# Fitting a nanobody to an HPt domain

A site that mixes exposed leucines with charged side chains poses a chemical problem: covering the leucines releases water favorably, but covering a charge is costly unless it finds a polar partner. Our target, an HPt domain-containing protein from the Terrabacteria group, offers such a site, mostly on helices. All structures and binding changes here are predictions; none was measured.

Target sequence: MDREQQVKLNFLEEAEAYYDRMESALLGGRQGDGDASNLDEVLRAAHSIKGGAAMMGFTPLSRVAHRLEDFLKILRARHGLAPLATDLETLLLQGVDSLRRVNQQHRLGRVVEESWLEREVYPPLRH

Starting nanobody: QVQLVESGGGLVQAGGSLRLSCAASGSISDPYYMGWYRQAPGKQRELVATIKSGGTINYADSVKGRFTISRDNAKNTVYLQMNSLKPEDTAVYYCRHLLKEGGKYTTYWGQGTQVTVSS

Predicted complex (target, then binder):
Amino acid sequence: MDREQQVKLNFLEEAEAYYDRMESALLGGRQGDGDASNLDEVLRAAHSIKGGAAMMGFTPLSRVAHRLEDFLKILRARHGLAPLATDLETLLLQGVDSLRRVNQQHRLGRVVEESWLEREVYPPLRH
Amino acid sequence: QVQLVESGGGLVQAGGSLRLSCAASGSISDPYYMGWYRQAPGKQRELVATIKSGGTINYADSVKGRFTISRDNAKNTVYLQMNSLKPEDTAVYYCRHLLKEGGKYTTYWGQGTQVTVSS
């Protein structure tokens, strides 16, 4: 495995920690953690995945992160620091799961085709 | 259809212990995420403890070292062992199951069980 490929695989491995933190924030796992809302933490993580995935050439992953980031910005504008309703929480959890699924395809060395995204990933995100 | 039934609540003196149970009826699949939440009078519902199907556990800072969450995967049952109880732990405790089936998430809430901790 060459150095460039190892750097890309390390990114995908480190990204799993971001998905774990996003999930925990959405489910209330970071109670009392100072100066940021749970949505702000999820938004910052989505932004980081978008940028990092683009830098590493994982365009499908970056695109999914971008859509999630856009959705989070809309929710933050509507909800501020208020707790999320369960159905909105569920939609955001599905968004994080979409990042994990695309991330896993990249880790397996699979080409992530648009048809696969439309069939397996985007249906949860369209809502 | 899944129904969650909490049990084990009641009145206890400060320093005492209680064990909450949450059993799911009609379980179809291993829940992705199970947890306990609580709501004190006049306050918003807050997270207490969670456990994922992979075994990852998280606690609210206010209960770390005193509460222990566990699960019995065969029964789809989650437990909350509450030790060294304080009056501020007084609340209605709710069980939550989050199921993940075919890319869809579904949340189930229990009816709640009252925990009252007297001085």
């Amino acid at each position: 495995m060459d150095r460039e490929q190892q750097v890309k695989l390390n990114f995908l491995e480190e990204a799993e920690a971001y998905y774990d933190r996003m999930e925990s924030a959405l489910l209330g796992g970071r109670q009392g953690d100072g100066d940021a809302s749970n949505l702000d933490e999820v938004l910052r993580a989505a932004h980081s995945i978008k940028g990092g995935a683009a830098m590493m050439g994982f365009t499908p992953l970056s695109r999914v992160a971008h859509r999630l980031e856009d959705f989070l910005k809309i929710l933050r504008a509507r909800h501020g620091l208020a707790p999320l309703a369960t159905d909105l929480e569920t939609l955001l959890l599905q968004g994080v799961d979409s990042l994990r699924r695309v991330n896993q395809q990249h880790r397996l060395g699979r080409v992530v085709e648009e048809s696969w995204l439309e069939r397996e990933v985007y249906p949860p995100l369209r809502h | 259809q899944v129904q969650l039934v909490e049990s084990g609540g009641g009145l206890v003196q400060a320093g005492g212990s209680l064990r909450l149970s949450c059993a799911a009826s009609g379980s179809i699949s291993d829940p992705y995420y199970m947890g306990w939440y609580r709501q004190a009078p006049g306050k918003q519902r807050e997270l207490v403890a969670t456990i994922k199907s992979g075994g990852t556990i998280n606690y609210a800072d206010s209960v770390k070292g005193r509460f222990t969450i566990s699960r019995d995967n065969a029964k789809n049952t989650v437990y909350l062992q509450m030790n060294s109880l304080k009056p501020e732990d007084t609340a209605v405790y709710y069980c939550r199951h989050l199921l993940k089936e075919g890319g869809k998430y579904t949340t189930y809430w229990g009816q709640g069980t009252q925990v009252t901790v007297s001085s």

Numbering is sequential along each chain, with no antibody scheme. Each mutant is made from, and compared with, the running best.

Initially, the binder's Tyr32 (CDR1) and Lys52 (CDR2) meet target Glu23, while its Tyr33 covers target Leu27. In CDR3, Leu98 and Tyr105 lie against target Leu93, and Arg96 and Lys100 pair with target Glu89 and Asp97, respectively.

## The Glu23 edge

Y32P with K52Q is predicted to diminish binding. Target Glu23 loses its hydrogen bond from the tyrosine and its salt bridge from the lysine. Proline makes no lasting contact, glutamine settles against target Leu27, and the binder repositions. Either mutation could be responsible.

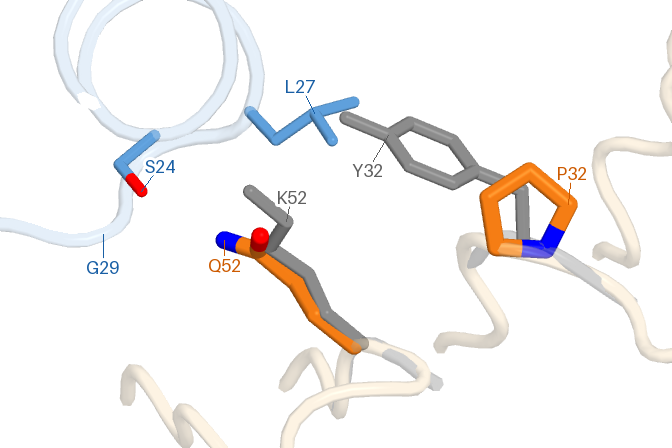
Y32P and K52Q near target Ser24, Leu27 and Gly29, with the old binder overlaid on the new pose; old side chains are gray, new ones orange and target residues blue. Only one of the repeated predictions is pictured each time, with dashes for its possible hydrogen bonds; the discussion ignores those that don't recur across predictions.

## CDR3 along the Leu93–Asp97 helix

With K100S and Y105R, computed binding goes down sharply, and no reliable complex emerges. Serine cannot replace the salt bridge to target Asp97, and arginine brings charge where a ring covered target Leu93. Both are plausible costs.

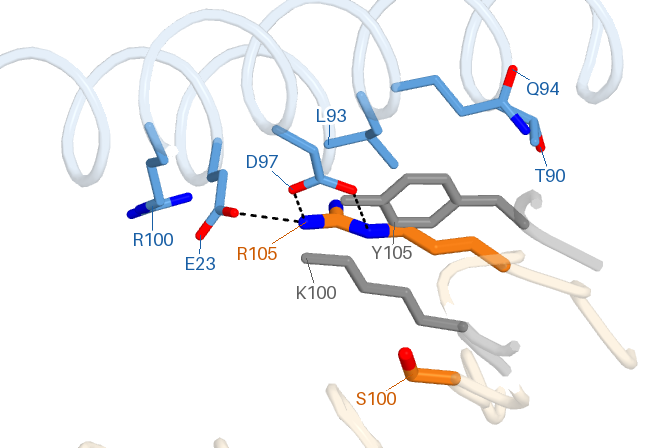
K100S and Y105R with target Leu93, Gln94 and Asp97.

K100R with Y105I leaves predicted binding about unchanged. Arginine keeps the bridge to target Asp97, while isoleucine covers the tyrosine's patch and reaches target Thr90. Preserving charge at one position and hydrophobic bulk at the other apparently suffices.

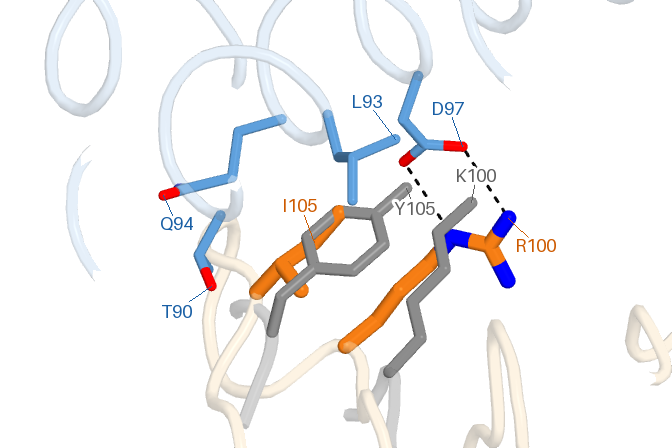
K100R and Y105I with target Thr90, Leu93, Gln94 and Asp97.

G103H with T107D is predicted to boost binding, and this mutant becomes the running best. Glycine only grazed the target, whereas histidine hydrogen-bonds to target Asp97 and rests against it and target Arg101. Aspartate loosens the threonine's contact with target Thr86. Histidine's polar ring looks the likelier contributor, but neither mutation is tested alone.

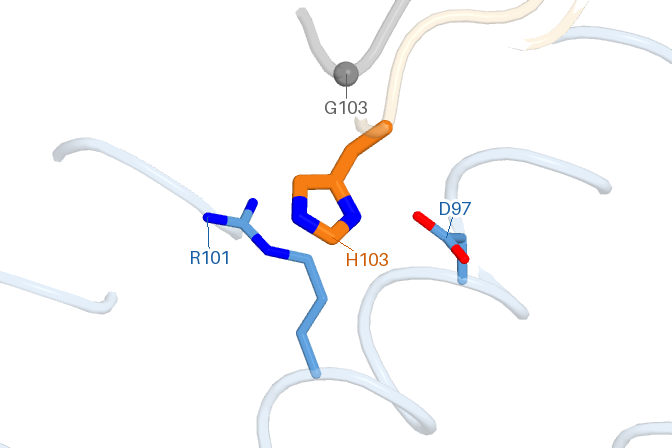
G103H with target Asp97 and Arg101.

L98Q with Y105F scores below the running best. Binder Leu98, now lying against target Leu27, gives way to a glutamine that merely brushes target Thr90 and Leu93. Phenylalanine keeps the tyrosine's contacts and adds target Asp97, so lost hydrophobic contact at 98 is the more likely cost.

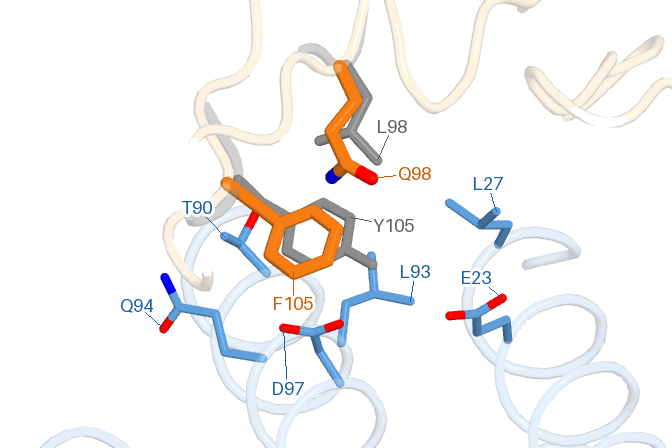
L98Q and Y105F with target Leu27, Leu93, Gln94 and Asp97.

## The loops around Glu23 and Leu27

K52F alone is predicted to bind worse. The CDR2 lysine's salt bridge to target Glu23 is traded for a ring against target Leu27. In this setting, the new contact apparently does not repay what the lysine supplied.

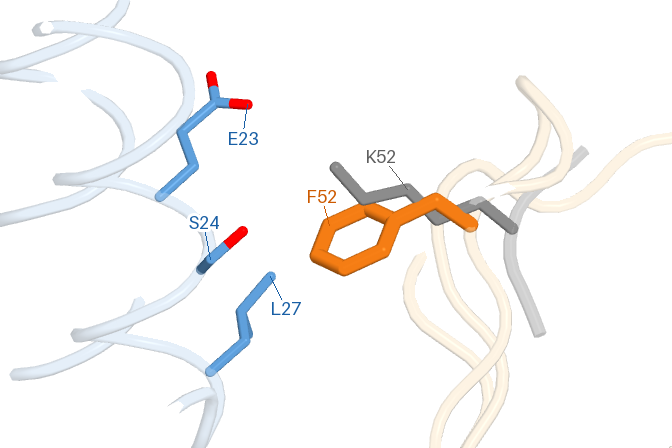
K52F with target Glu23, Ser24 and Leu27.

For Y32I with K104W, predicted binding is greatly reduced, and the complex cannot be modelled with confidence. Isoleucine lacks the ring and hydroxyl that met target Glu23, while bulky tryptophan replaces a CDR3 lysine that hardly reached target Gln94. Their effects cannot be separated.

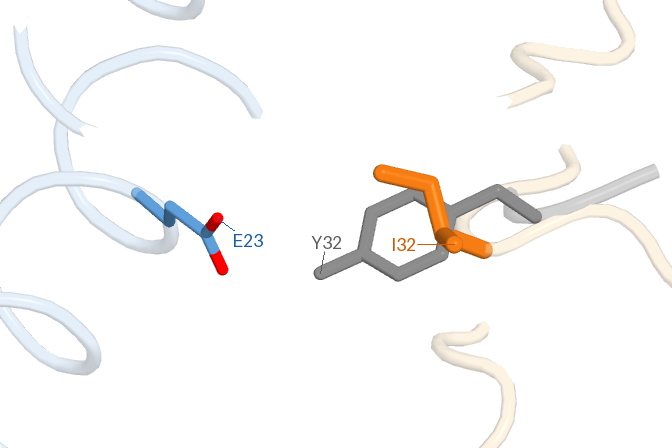
Y32I with target Glu23.

L98F with G102L scores far below the running best, again without a trustworthy structure. Phenylalanine may crowd the space beside target Leu27, or losing the glycine near target Asp97 may restrict the CDR3 backbone.

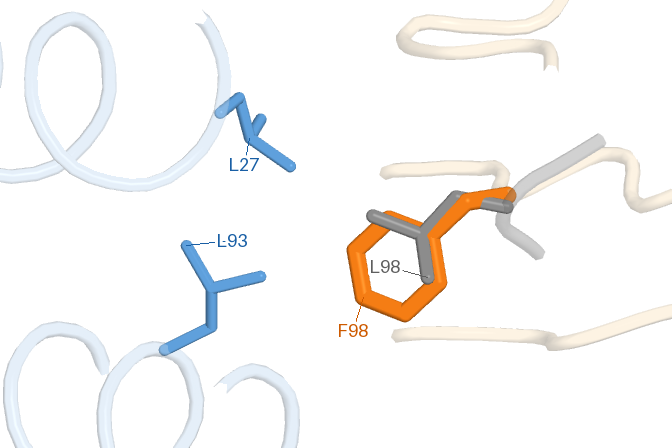
L98F with target Leu27 and Leu93.

## CDR3 over Glu89 and Leu93

Y59F with Y105L is predicted to diminish binding. Position 59, in CDR2, has no persistent target contact either way. Leucine still covers target Leu93 and Gln94, and adds a backbone hydrogen bond to the latter. However, the binder moves, and its Tyr33 and Tyr37 lose hydrogen bonds to the backbone of target Leu27, which may account for the decline.

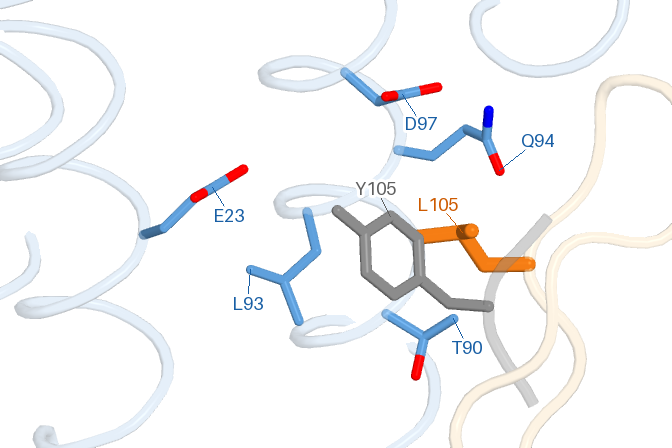
Y105L with target Thr90, Leu93, Gln94 and Asp97.

After R96M, predicted binding is essentially unchanged. The salt bridge to target Glu89 disappears, and methionine finds no stable partner. The bridge may be worth little, or a new one between binder Lys52 and target Asp20 may compensate.

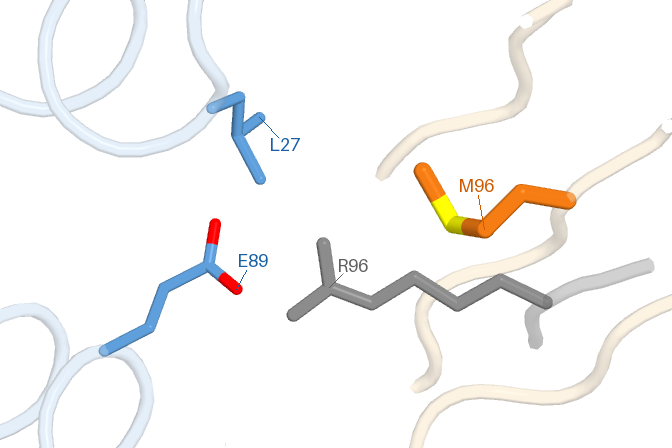
R96M with target Leu27 and Glu89.

L98F with Y105K is predicted to bind far worse, and no dependable binding mode is found. A larger ring replaces the leucine against target Leu27, and a charge replaces the tyrosine over target Leu93. Both changes echo earlier large losses, though neither is isolated.

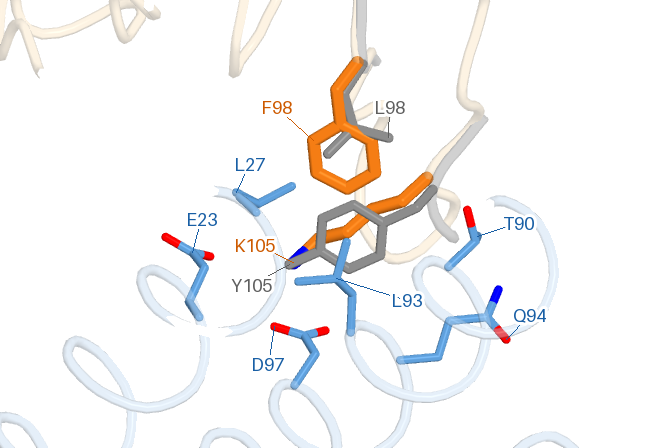
L98F and Y105K overlaid on the earlier design's pose, with target Leu27, Leu93 and Gln94.

K52N with Y105F scores about level with the running best. Asparagine gives up the bridge to target Glu23, while phenylalanine retains target Leu93 and Gln94 and adds Asp97. The hydroxyl at 105 seems dispensable, and the bridge is either modest in value or offset by the added contact.

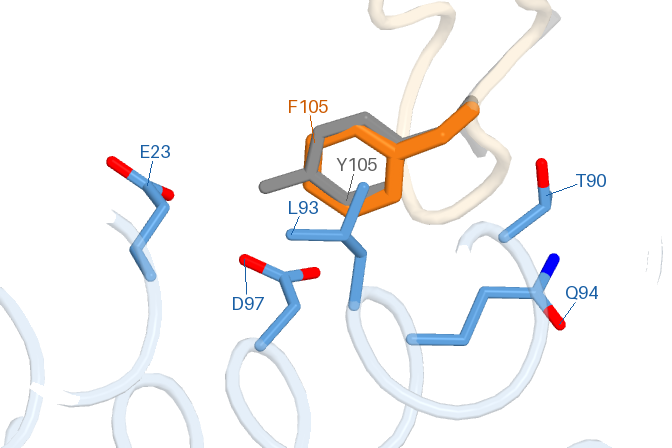
K52N and Y105F, showing the latter with target Leu93, Gln94 and Asp97.

## Between the helices and at their margins

With Y32F and L98I, computed binding goes up, and the pair is carried forward. Phenylalanine forfeits the hydrogen bond to target Glu23 but stays against that residue and also reaches target Leu93. At 98, contact moves from target Leu27 to Leu93. Better burial of Leu93 is a reasonable explanation, with credit belonging to the pair.

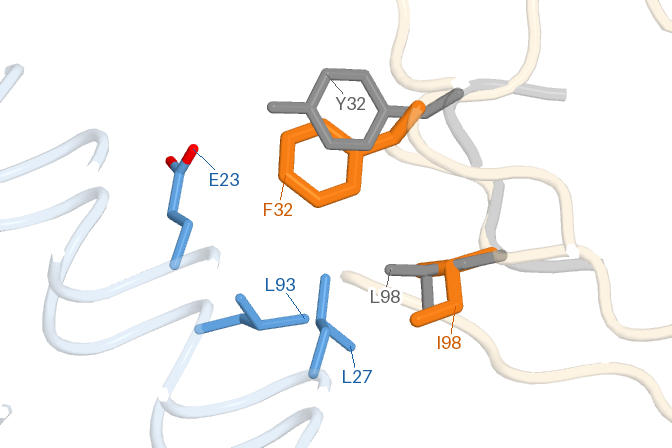
Y32F and L98I with target Glu23, Leu27 and Leu93.

R96I with K100N is predicted to diminish binding greatly. The salt bridges to target Glu89 and Asp97 vanish, the binder shifts, and its Ile98 leaves target Leu93. Since R96M was tolerated earlier, suspicion falls on the lost charge at 100, although isoleucine at 96 may also contribute.

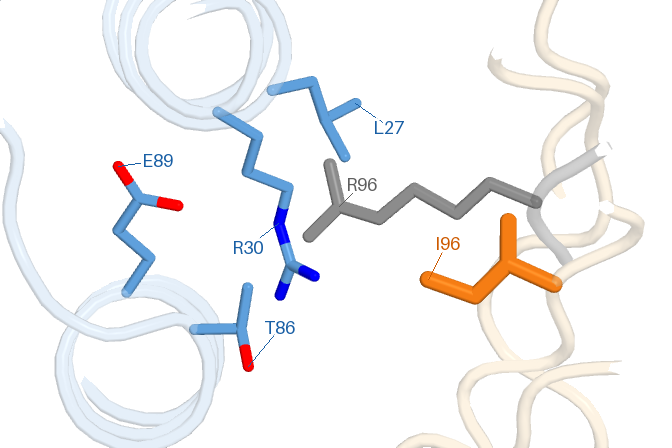
R96I with target Leu27, Arg30, Thr86 and Glu89.

K52F, now made alongside binder Phe32 and Ile98, is predicted to boost binding and joins the running best. Here the lysine only skims target Asp20, Glu23 and Ser24, so there is no salt bridge to lose. The ring lies against both Glu23 and Leu27 of the target, and binder His103 gains a hydrogen bond to target Arg101. A mutation's worth evidently depends on what the outgoing residue is doing.

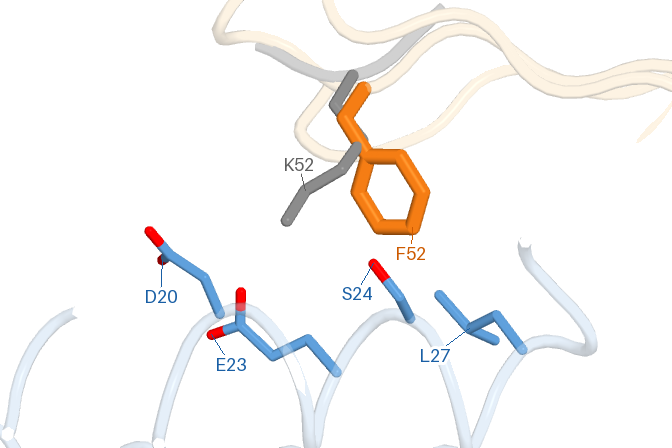
K52F with target Asp20, Glu23, Ser24 and Leu27.

E101R leaves computed binding about the same. Neither side chain at this CDR3 position holds a contact with the target, which probably explains why reversing the charge matters little.

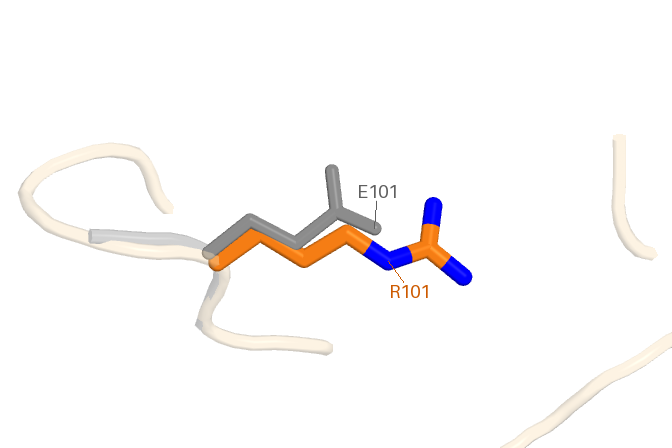
E101R, with no target residue near enough to draw.

## The whole interface

The best design carries Y32F, K52F, L98I, G103H and T107D. It is predicted to bind far better than the start, with a confidently modelled interface.

Final nanobody: QVQLVESGGGLVQAGGSLRLSCAASGSISDPFYMGWYRQAPGKQRELVATIFSGGTINYADSVKGRFTISRDNAKNTVYLQMNSLKPEDTAVYYCRHILKEGHKYTDYWGQGTQVTVSS

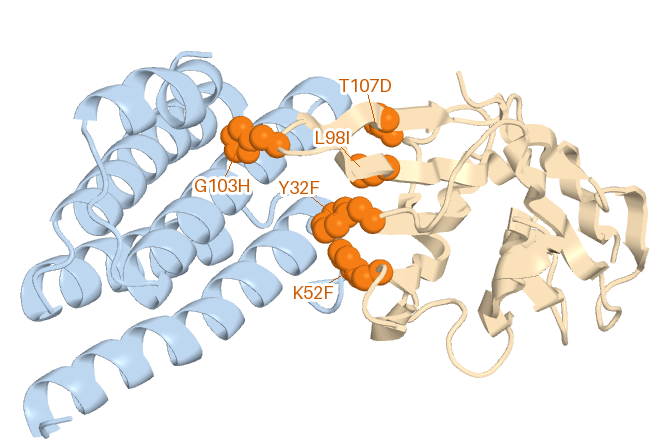
The final complex, with the target pale blue, the binder pale orange and side chains that differ from the start as orange spheres.

The predictions favor hydrophobic cover for target Leu27 and Leu93, supplied by binder Phe32, Tyr33, Phe52, Ile98 and Tyr105. Position 105 also accepts phenylalanine or isoleucine in the combinations tried. Phenylalanine at 52 is favored only in the setting where lysine no longer bridges to target Glu23.

At the polar end, they favor lysine or arginine at binder position 100 to pair with target Asp97. Binder His103, which arrived with Asp107, complements this by hydrogen-bonding to target Asp97, Ser98 and Arg101. The bridge from binder Arg96 to target Glu89 appears negotiable.

On the evidence of paired mutations, the predictions argue against a positive charge at 105, a neutral residue at 100, glutamine or phenylalanine at 98, and proline or isoleucine at 32.